Swapping side chains on a minibinder for an FeS cluster biogenesis protein

The target is an FeS cluster biogenesis domain-containing protein from leotiomyceta.

Target sequence: MTITPRASRRLSEITRKDNKPKTCLRISVESGGCHGFQYLMSLTSTDKVSREEDTLFEADDGTEAKVVLDEPSLELLKGSKVDYTMELIGSQFKIVDNPLATSSCGCGTSFDIKA

Starting minibinder sequence: GHPRKKFHAKNLFEIILIIARGLRRQGVSRKALRRVVDFLKRNLHKENYRVEFYVENGYFYLYVRDSKGSYEYPLELN

Predicted complex (target, then binder):
């Protein structure tokens, strides 16, 4: 998984503003939603990362931004990028370039897979 | 042992999500979970499954029903 510069800068900003150096972004995939699968995003701490269940990705741009996935989610997110967008309707982290996705909803929170 | 989890799944990736998380909650090691996921990817190539699974005595048991029949796949977790 690749962390875009926009996502890494935003994660670094959140970490500094909250004065919580252990902040990382958890991304998971769940069954359901309007397209069969949903991306779920939450802020968490590296203290809650399990060596037995999780994979940690670090940005290589000097920001030390971190993203964590569990093993099942990694199977559906391999090759994807996590990005951050600022739009009139809101700002959010989102998944882009998911190789398995054939479509996504307009909000970018759900997807279908190639058969 | 008896089947512990039973579900319908449209595709392999739904099966991976359900089984891997279910086995993790039962304390199956990360190494064993990876073997189960690789096993599922090698053996399940169709759609619309009825699935049952459980772990007993160091083995993972998978029962799968599709349109052609029912199949059982034991896997040693060591």
């Amino acid at each position: 998984m690749t962390i875009t510069p926009r996502a890494s800068r935003r994660l670094s900003e959140i970490t500094r503003k909250d004065n919580k150096p252990k902040t990382c972004l958890r991304i998971s995939v769940e069954s359901g939603g309007c397209h069969g699968f949903q991306y779920l995003m939450s802020l968490t701490s590296t203290d809650k990362v399990s060596r037995e269940e999780d994979t940690l990705f670090e940005a290589d741009d000097g920001t030390e931004a971190k993203v964590v996935l569990d093993e099942p989610s990694l199977e559906l997110l391999k090759g994807s990028k996590v990005d951050y967008t600022m739009e009139l309707i809101g700002s959010q982290f989102k998944i882009v370039d998911n190789p398995l996705a054939t479509s996504s909803c307009g909000c970018g929170t759900s997807f279908d897979i190639k058969a | 042992g008896h089947p512990r989890k039973k579900f319908h799944a449209k595709n392999l990736f739904e099966i991976i999500l359900i089984i891997a998380r279910g086995l993790r909650r039962q304390g199956v090691s990360r190494k064993a979970l990876r073997r189960v996921v690789d096993f599922l990817k090698r053996n399940l190539h169709k759609e619309n499954y009825r699935v049952e699974f459980y772990v007993e005595n160091g083995y993972f048991y998978l029962y799968v029903r599709d349109s052609k029949g029912s199949y059982e796949y034991p896997l040693e977790l060591n």

Nothing here has been measured at the bench: the structures and the effects on binding are all computed predictions.

Q: The first trial makes three swaps in the binder, R24N, R34V and K41D. R24, on helix 1, forms a salt bridge with target E53. On helix 2, R34 pairs with target E71, and K41 pairs with target E75 while sitting near the like charge of target K78. What happens?

A: The trio is predicted to destabilize the complex severely, so the starting design remains the incumbent, the best so far. The variant finds no reliable binding position. Removing positive charges that face an acidic surface is the likely cause, though no single swap can be blamed.

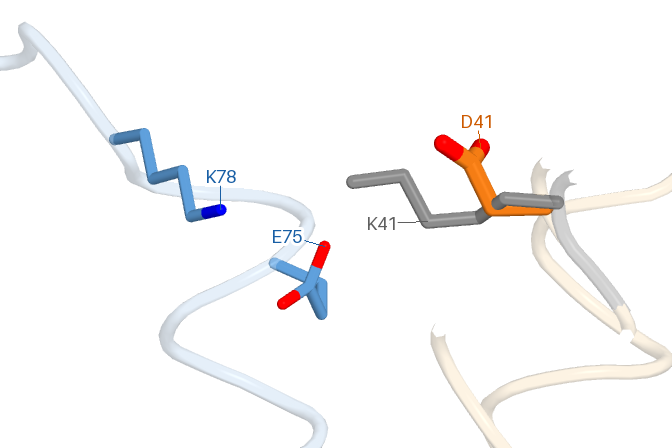
K41D laid onto the earlier pose near target E75 and K78, with the old side chain gray, the new one orange and target residues blue. Only one of the repeated predictions is pictured each time, with dashes for its possible hydrogen bonds; the text goes by what most predictions agree on, which may be fewer bonds.

Q: Binder R21, on helix 1, forms salt bridges with target E30 and D70, hydrogen bonds to S73 and the V29 backbone, and rests on P72. What does R21Y do?

A: The result is expected to be a much weaker binder, and it cannot be placed with confidence. A neutral aromatic ring probably cannot reproduce arginine's combination of charge pairing and hydrogen bonds.

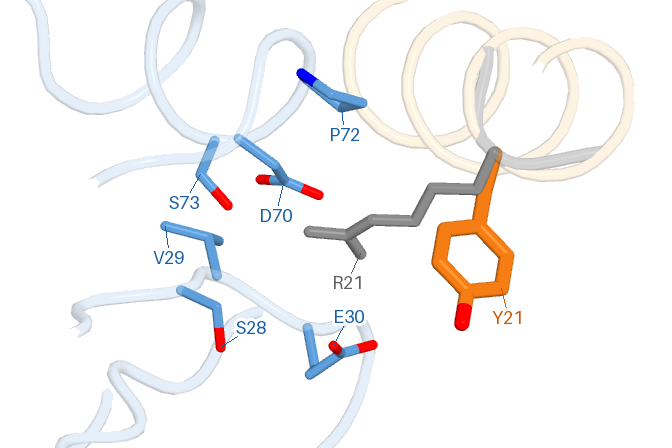
R21Y laid onto the earlier pose, among target V29, E30, D70, P72 and S73.

Q: E14, also on binder helix 1, lies against target F37. How does E14Q fare?

A: The modelled interface deteriorates sharply, leaving no dependable pose. Glutamine keeps roughly the shape of glutamate, which suggests that the charge matters, although the contact with F37 does not explain why.

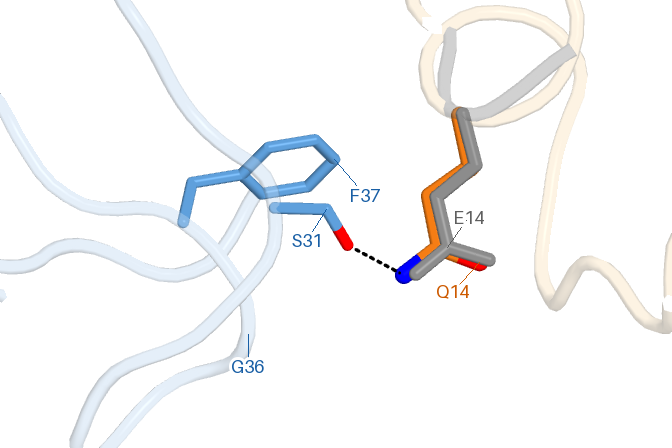
E14Q beside target S31, G36 and F37.

Q: What about R24N, R34Y and V37K together? The binder's two arginines pair with target E53 and E71, and its V37, on helix 2, touches target E75.

A: The combination is expected to hurt, and the binder's placement becomes uncertain. A new lysine near target E75 apparently does not make up for the missing arginines.

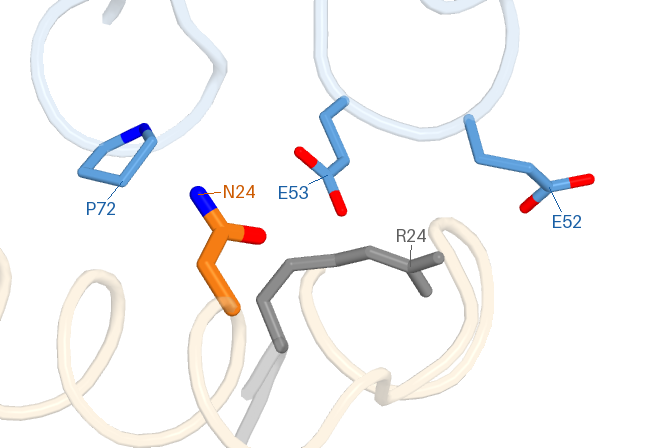
R24N with target E52, E53 and P72.

Q: Binder E14 touches target F37, R24 pairs with target E53, and the binder's loop residue E47 only grazes target A115. What comes of E14A, R24Y and E47Y?

A: This variant is expected to be a weaker binder. No clear pose emerges. The two helix 1 swaps seem the likelier causes, since E47 makes so little contact, but the trial does not separate them.

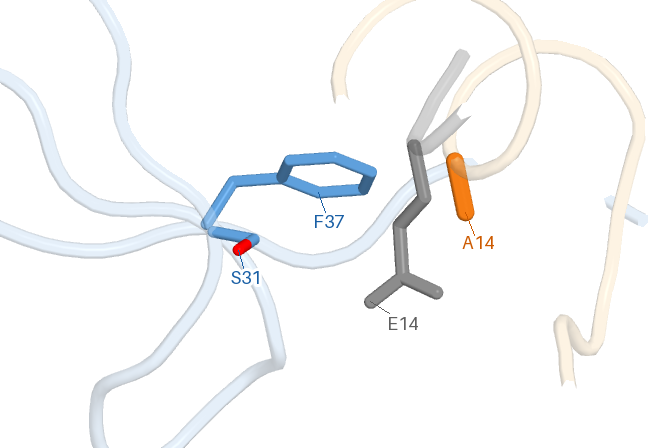
E14A next to target S31 and F37.

Q: E14I, R24D and R34N change the binder residues that meet target F37, E53 and E71, respectively. How does the complex respond?

A: The swaps are predicted to destabilize it greatly, with no settled arrangement of the two chains. Plausibly, aspartate at 24 repels the glutamate that arginine attracted, while asparagine at 34 gives up a salt bridge.

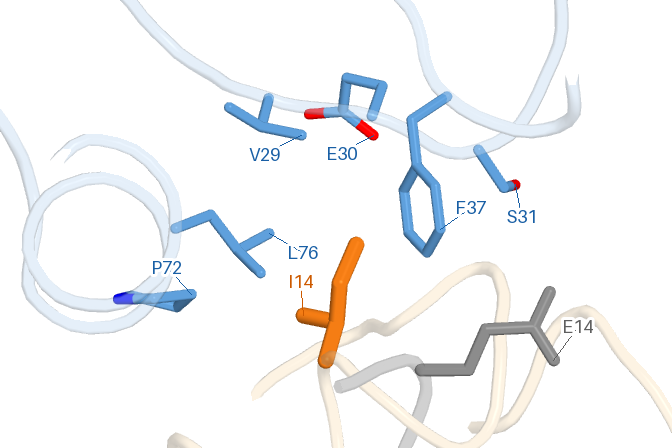
E14I with target V29, E30, S31, F37, P72 and L76.

Q: R30, on binder helix 2, hydrogen bonds to target T55 and the backbone of R51 and D54, leans on E52 and pairs with E71. What if R30S is combined with E14S, facing target F37, and R34Y, facing target E71?

A: The set is expected to hurt badly, and it yields no trustworthy pose. Serine is probably too short to span R30's partners, and neither new helix 2 residue offers target E71 a positive charge. E14S may add to the loss.

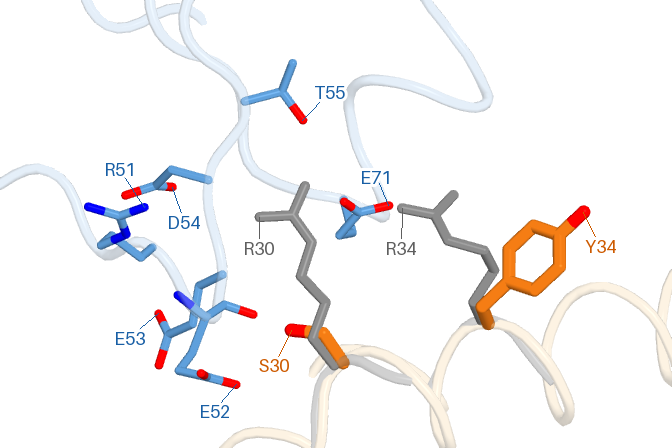
R30S and R34Y laid onto the earlier pose, near target R51 through T55 and E71.

Q: N11 sits in the binder loop before helix 1 and touches target I113. What is the effect of N11W?

A: It is predicted to destabilize the complex strongly. With no reliable pose to inspect, one guess is that the large indole ring does not fit this spot.

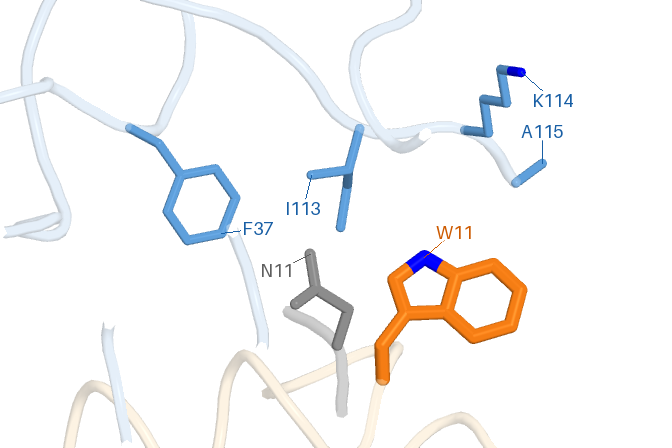
N11W near target F37, I113, K114 and A115.

Q: Binder R24 lies along target E53 and forms a salt bridge with it. What does R24G do by itself?

A: The modelled interface deteriorates badly, and the binder loses its defined position. Glycine removes the charge pair and also tends to loosen helices, so either effect could contribute.

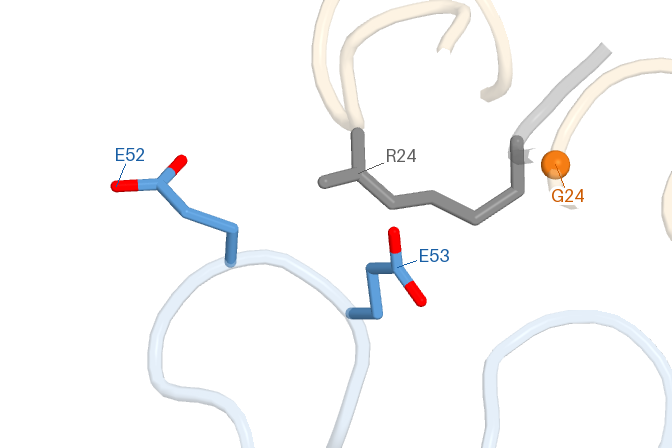
R24G opposite target E52 and E53.

Q: Back in the loop where binder N11 meets target I113, how does N11G turn out?

A: Predicted binding is essentially unchanged, and the incumbent stays. G11 makes no lasting contact with the target. The touch on I113 therefore looks dispensable, which fits the idea that tryptophan's trouble is its bulk.

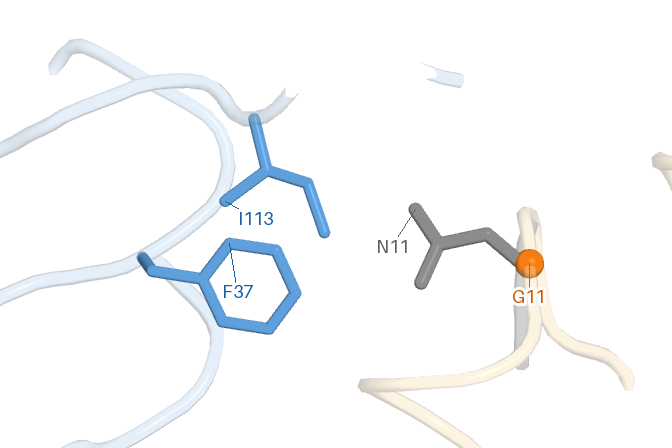
N11G with target F37 and I113.

Q: Binder R30 reaches the target stretch from R51 to T55 and pairs with target E71. What follows from R30E alone?

A: A far weaker binder is expected, with no convincing pose. Glutamate cannot donate arginine's hydrogen bonds, and its negative charge is probably repelled by the surrounding acids.

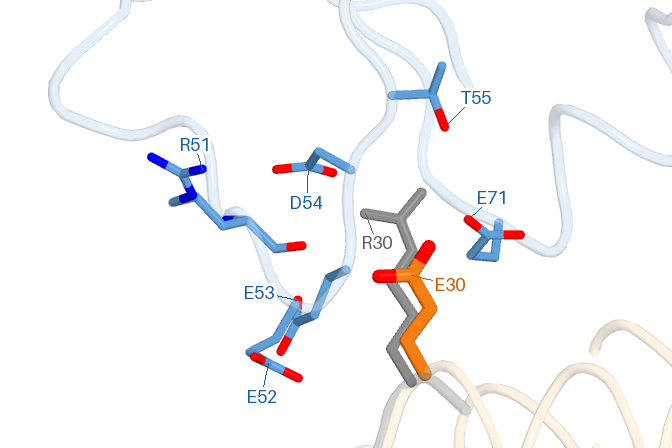
R30E laid onto the earlier pose, beside target R51 through T55 and E71.

Q: Along binder helix 1, E14 touches target F37, L17 nestles among target F37, P72 and L76, and A20 sits against target P72. What do E14K, L17Y and A20H do together?

A: They are expected to hurt a great deal, and the binding position is left unresolved. Larger rings at 17 and 20 may crowd target P72, though the charge reversal at 14 could matter as much.

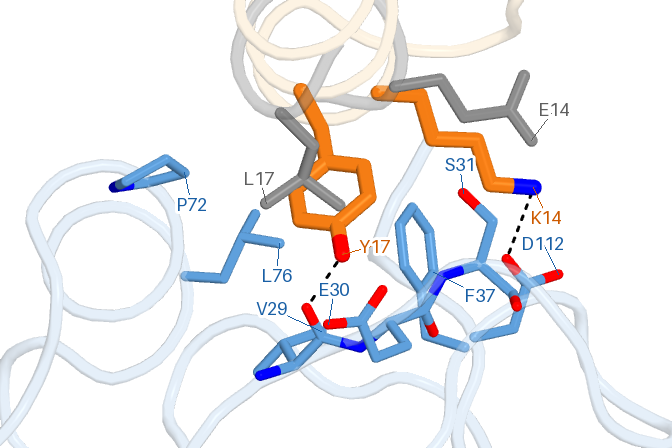
L17Y and E14K among target residues including F37, P72, L76 and D112.

Q: What if binder E14, against the ring of target F37, becomes a small hydrophobic residue through E14V?

A: The swap is predicted to destabilize the complex heavily. No pose is firm enough to read. Valine is a poor helix former, but glutamine also fares badly here, so the lost carboxylate is the more consistent explanation.

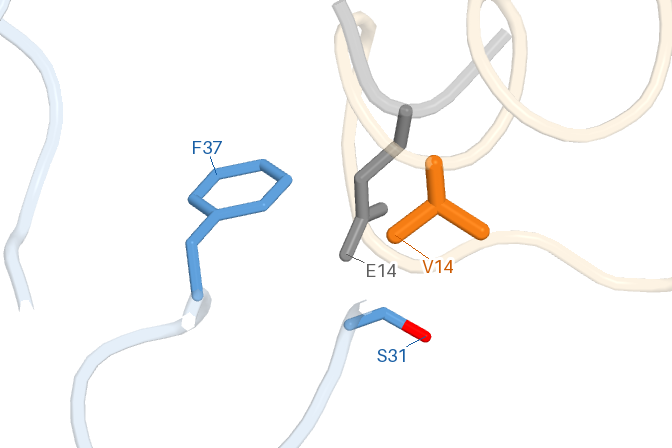
E14V beside target S31 and F37.

Q: F13, near the start of binder helix 1, contacts target L76, L100 and I113. How does F13Y fare?

A: The modelled interface improves, and this design becomes the incumbent. Y13 keeps those contacts and also reaches target F37, while binder R34 now rests against target E71. Tyrosine appears to cover the hydrophobic patch more fully. No hydrogen bond to the target is seen for its hydroxyl.

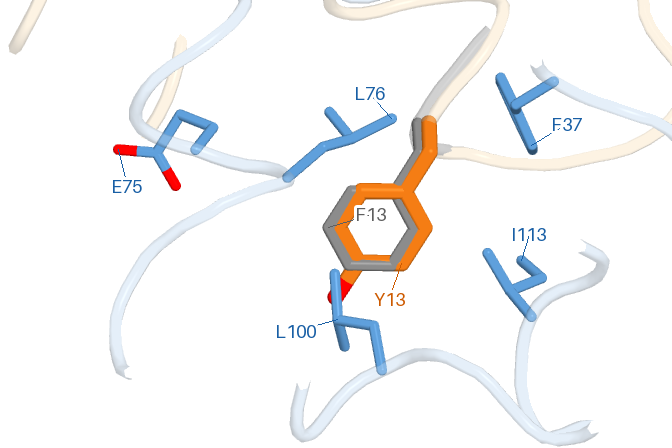
F13Y with target F37, E75, L76, L100 and I113.

Q: Binder R21 engages target V29, E30, D70, P72 and S73. What happens with R21K, which keeps the positive charge?

A: It is expected to be a weaker binder than the incumbent, so arginine stays. K21 retains the salt bridges to target E30 and D70 and the bond to the V29 backbone, but loses the hydrogen bond to S73. Elsewhere, binder R30 loses a backbone hydrogen bond to target E52, and R34 gains a pairing with target E75 while nearing the like charge of K78. Charge alone seems insufficient, probably because arginine's broad head serves more partners at once.

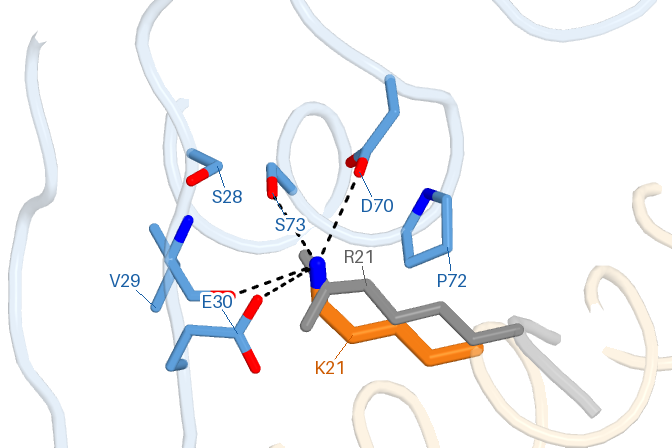
R21K among target V29, E30, D70, P72 and S73.

Q: V37, on binder helix 2, touches target E75. What does V37M bring?

A: This swap is predicted to stabilize the complex, and it joins F13Y in the incumbent. M37 lies against target E71, and binder R30 and K41 add close contact with their salt bridge partners, target E71 and E75. The longer, flexible side chain may fill space beside those glutamates, and methionine also suits a helix better than valine.

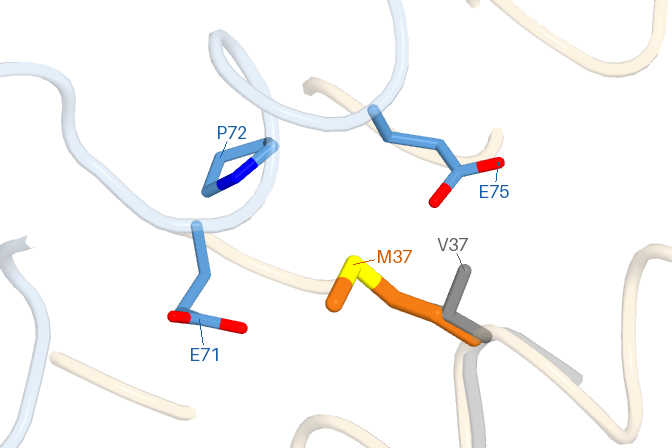
V37M near target E71, P72 and E75.

Q: In the incumbent, L17 on helix 1 is surrounded by target V29, E30, F37, P72 and L76. What is the result of L17W?

A: The modelled interface deteriorates drastically, and leucine is kept. The variant has no dependable placement. Leucine probably fills this hollow already, leaving too little room for tryptophan.

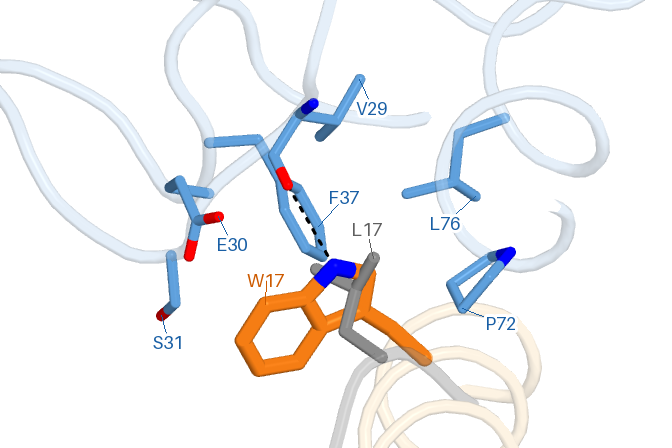
L17W with target V29, E30, F37, P72 and L76.

Q: Binder K10 lies in a loop and L33 and F39 on helix 2, none in steady contact with the target. What do K10R, L33I and F39L do?

A: Together they are expected to help, and all three enter the incumbent. R10 touches target G36, and binder M37 now meets target E75 as well. I33 and L39 still make no lasting target contact. The gain could come from the loop contact or from adjustments within the binder, so no one swap earns the credit.

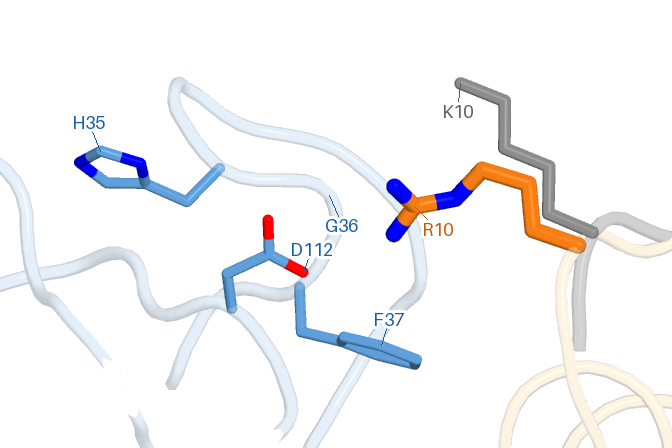
K10R beside target H35, G36, F37 and D112.

Q: Binder R10 now touches target G36, E14 meets target F37, and R24 pairs with target E52 and E53. How do R10N, E14L and R24K fare?

A: The variant is expected to be a much weaker binder, and the incumbent stands. N10 lets go of the target, L14 still meets F37, and K24 turns to pair with target D70. Binder Y13 loses target F37, and binder I16 and L17 lose target P72. Helix 1 seems to sit less snugly, though the swap responsible is not isolated.

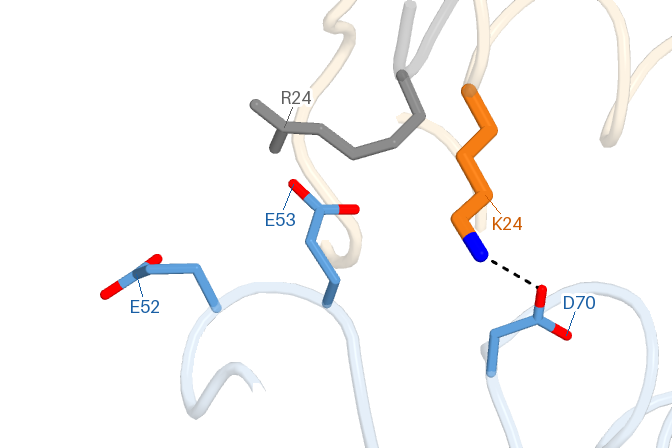
R24K with target E52, E53 and D70.

The best design overall carries K10R, F13Y, L33I, V37M and F39L. It is predicted to be a far stronger binder than the start, and its interface is modelled with confidence.

Final sequence: GHPRKKFHARNLYEIILIIARGLRRQGVSRKAIRRVMDLLKRNLHKENYRVEFYVENGYFYLYVRDSKGSYEYPLELN

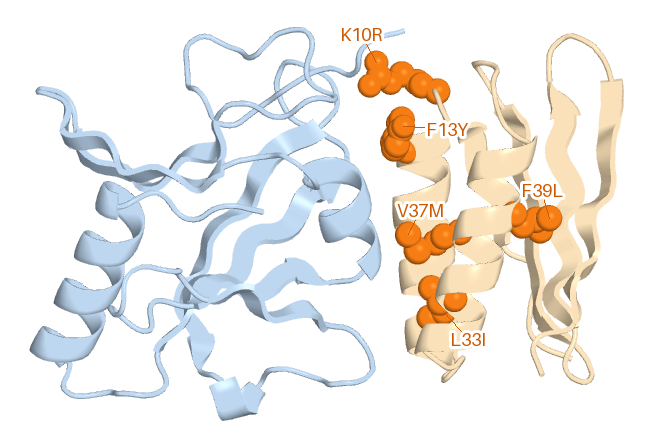
The whole final complex, with the target pale blue, the binder pale orange and the side chains that differ from the start as orange spheres.

The predictions favor a binder that combines a fitted hydrophobic face with positive charge aimed at this target's acids. On helix 1, that means tyrosine at 13 against target F37, L76, L100 and I113, and leucine at 17, with binder I16 and A20 resting on target P72. Glutamate is favored at 14, for reasons the contacts leave unclear.

Arginines carry the polar side: binder R21 for target E30, D70 and S73, R24 for target E52 and E53, and R30 for target E71 and the stretch from R51 to T55. Binder R34 and K41 pair with target E71 and E75, though neither is tested alone, and methionine is preferred to valine between them at 37. The predictions argue against removing or reversing the charges of those arginines, substituting lysine at 21, replacing E14, or putting a ring as large as tryptophan at 11 or 17.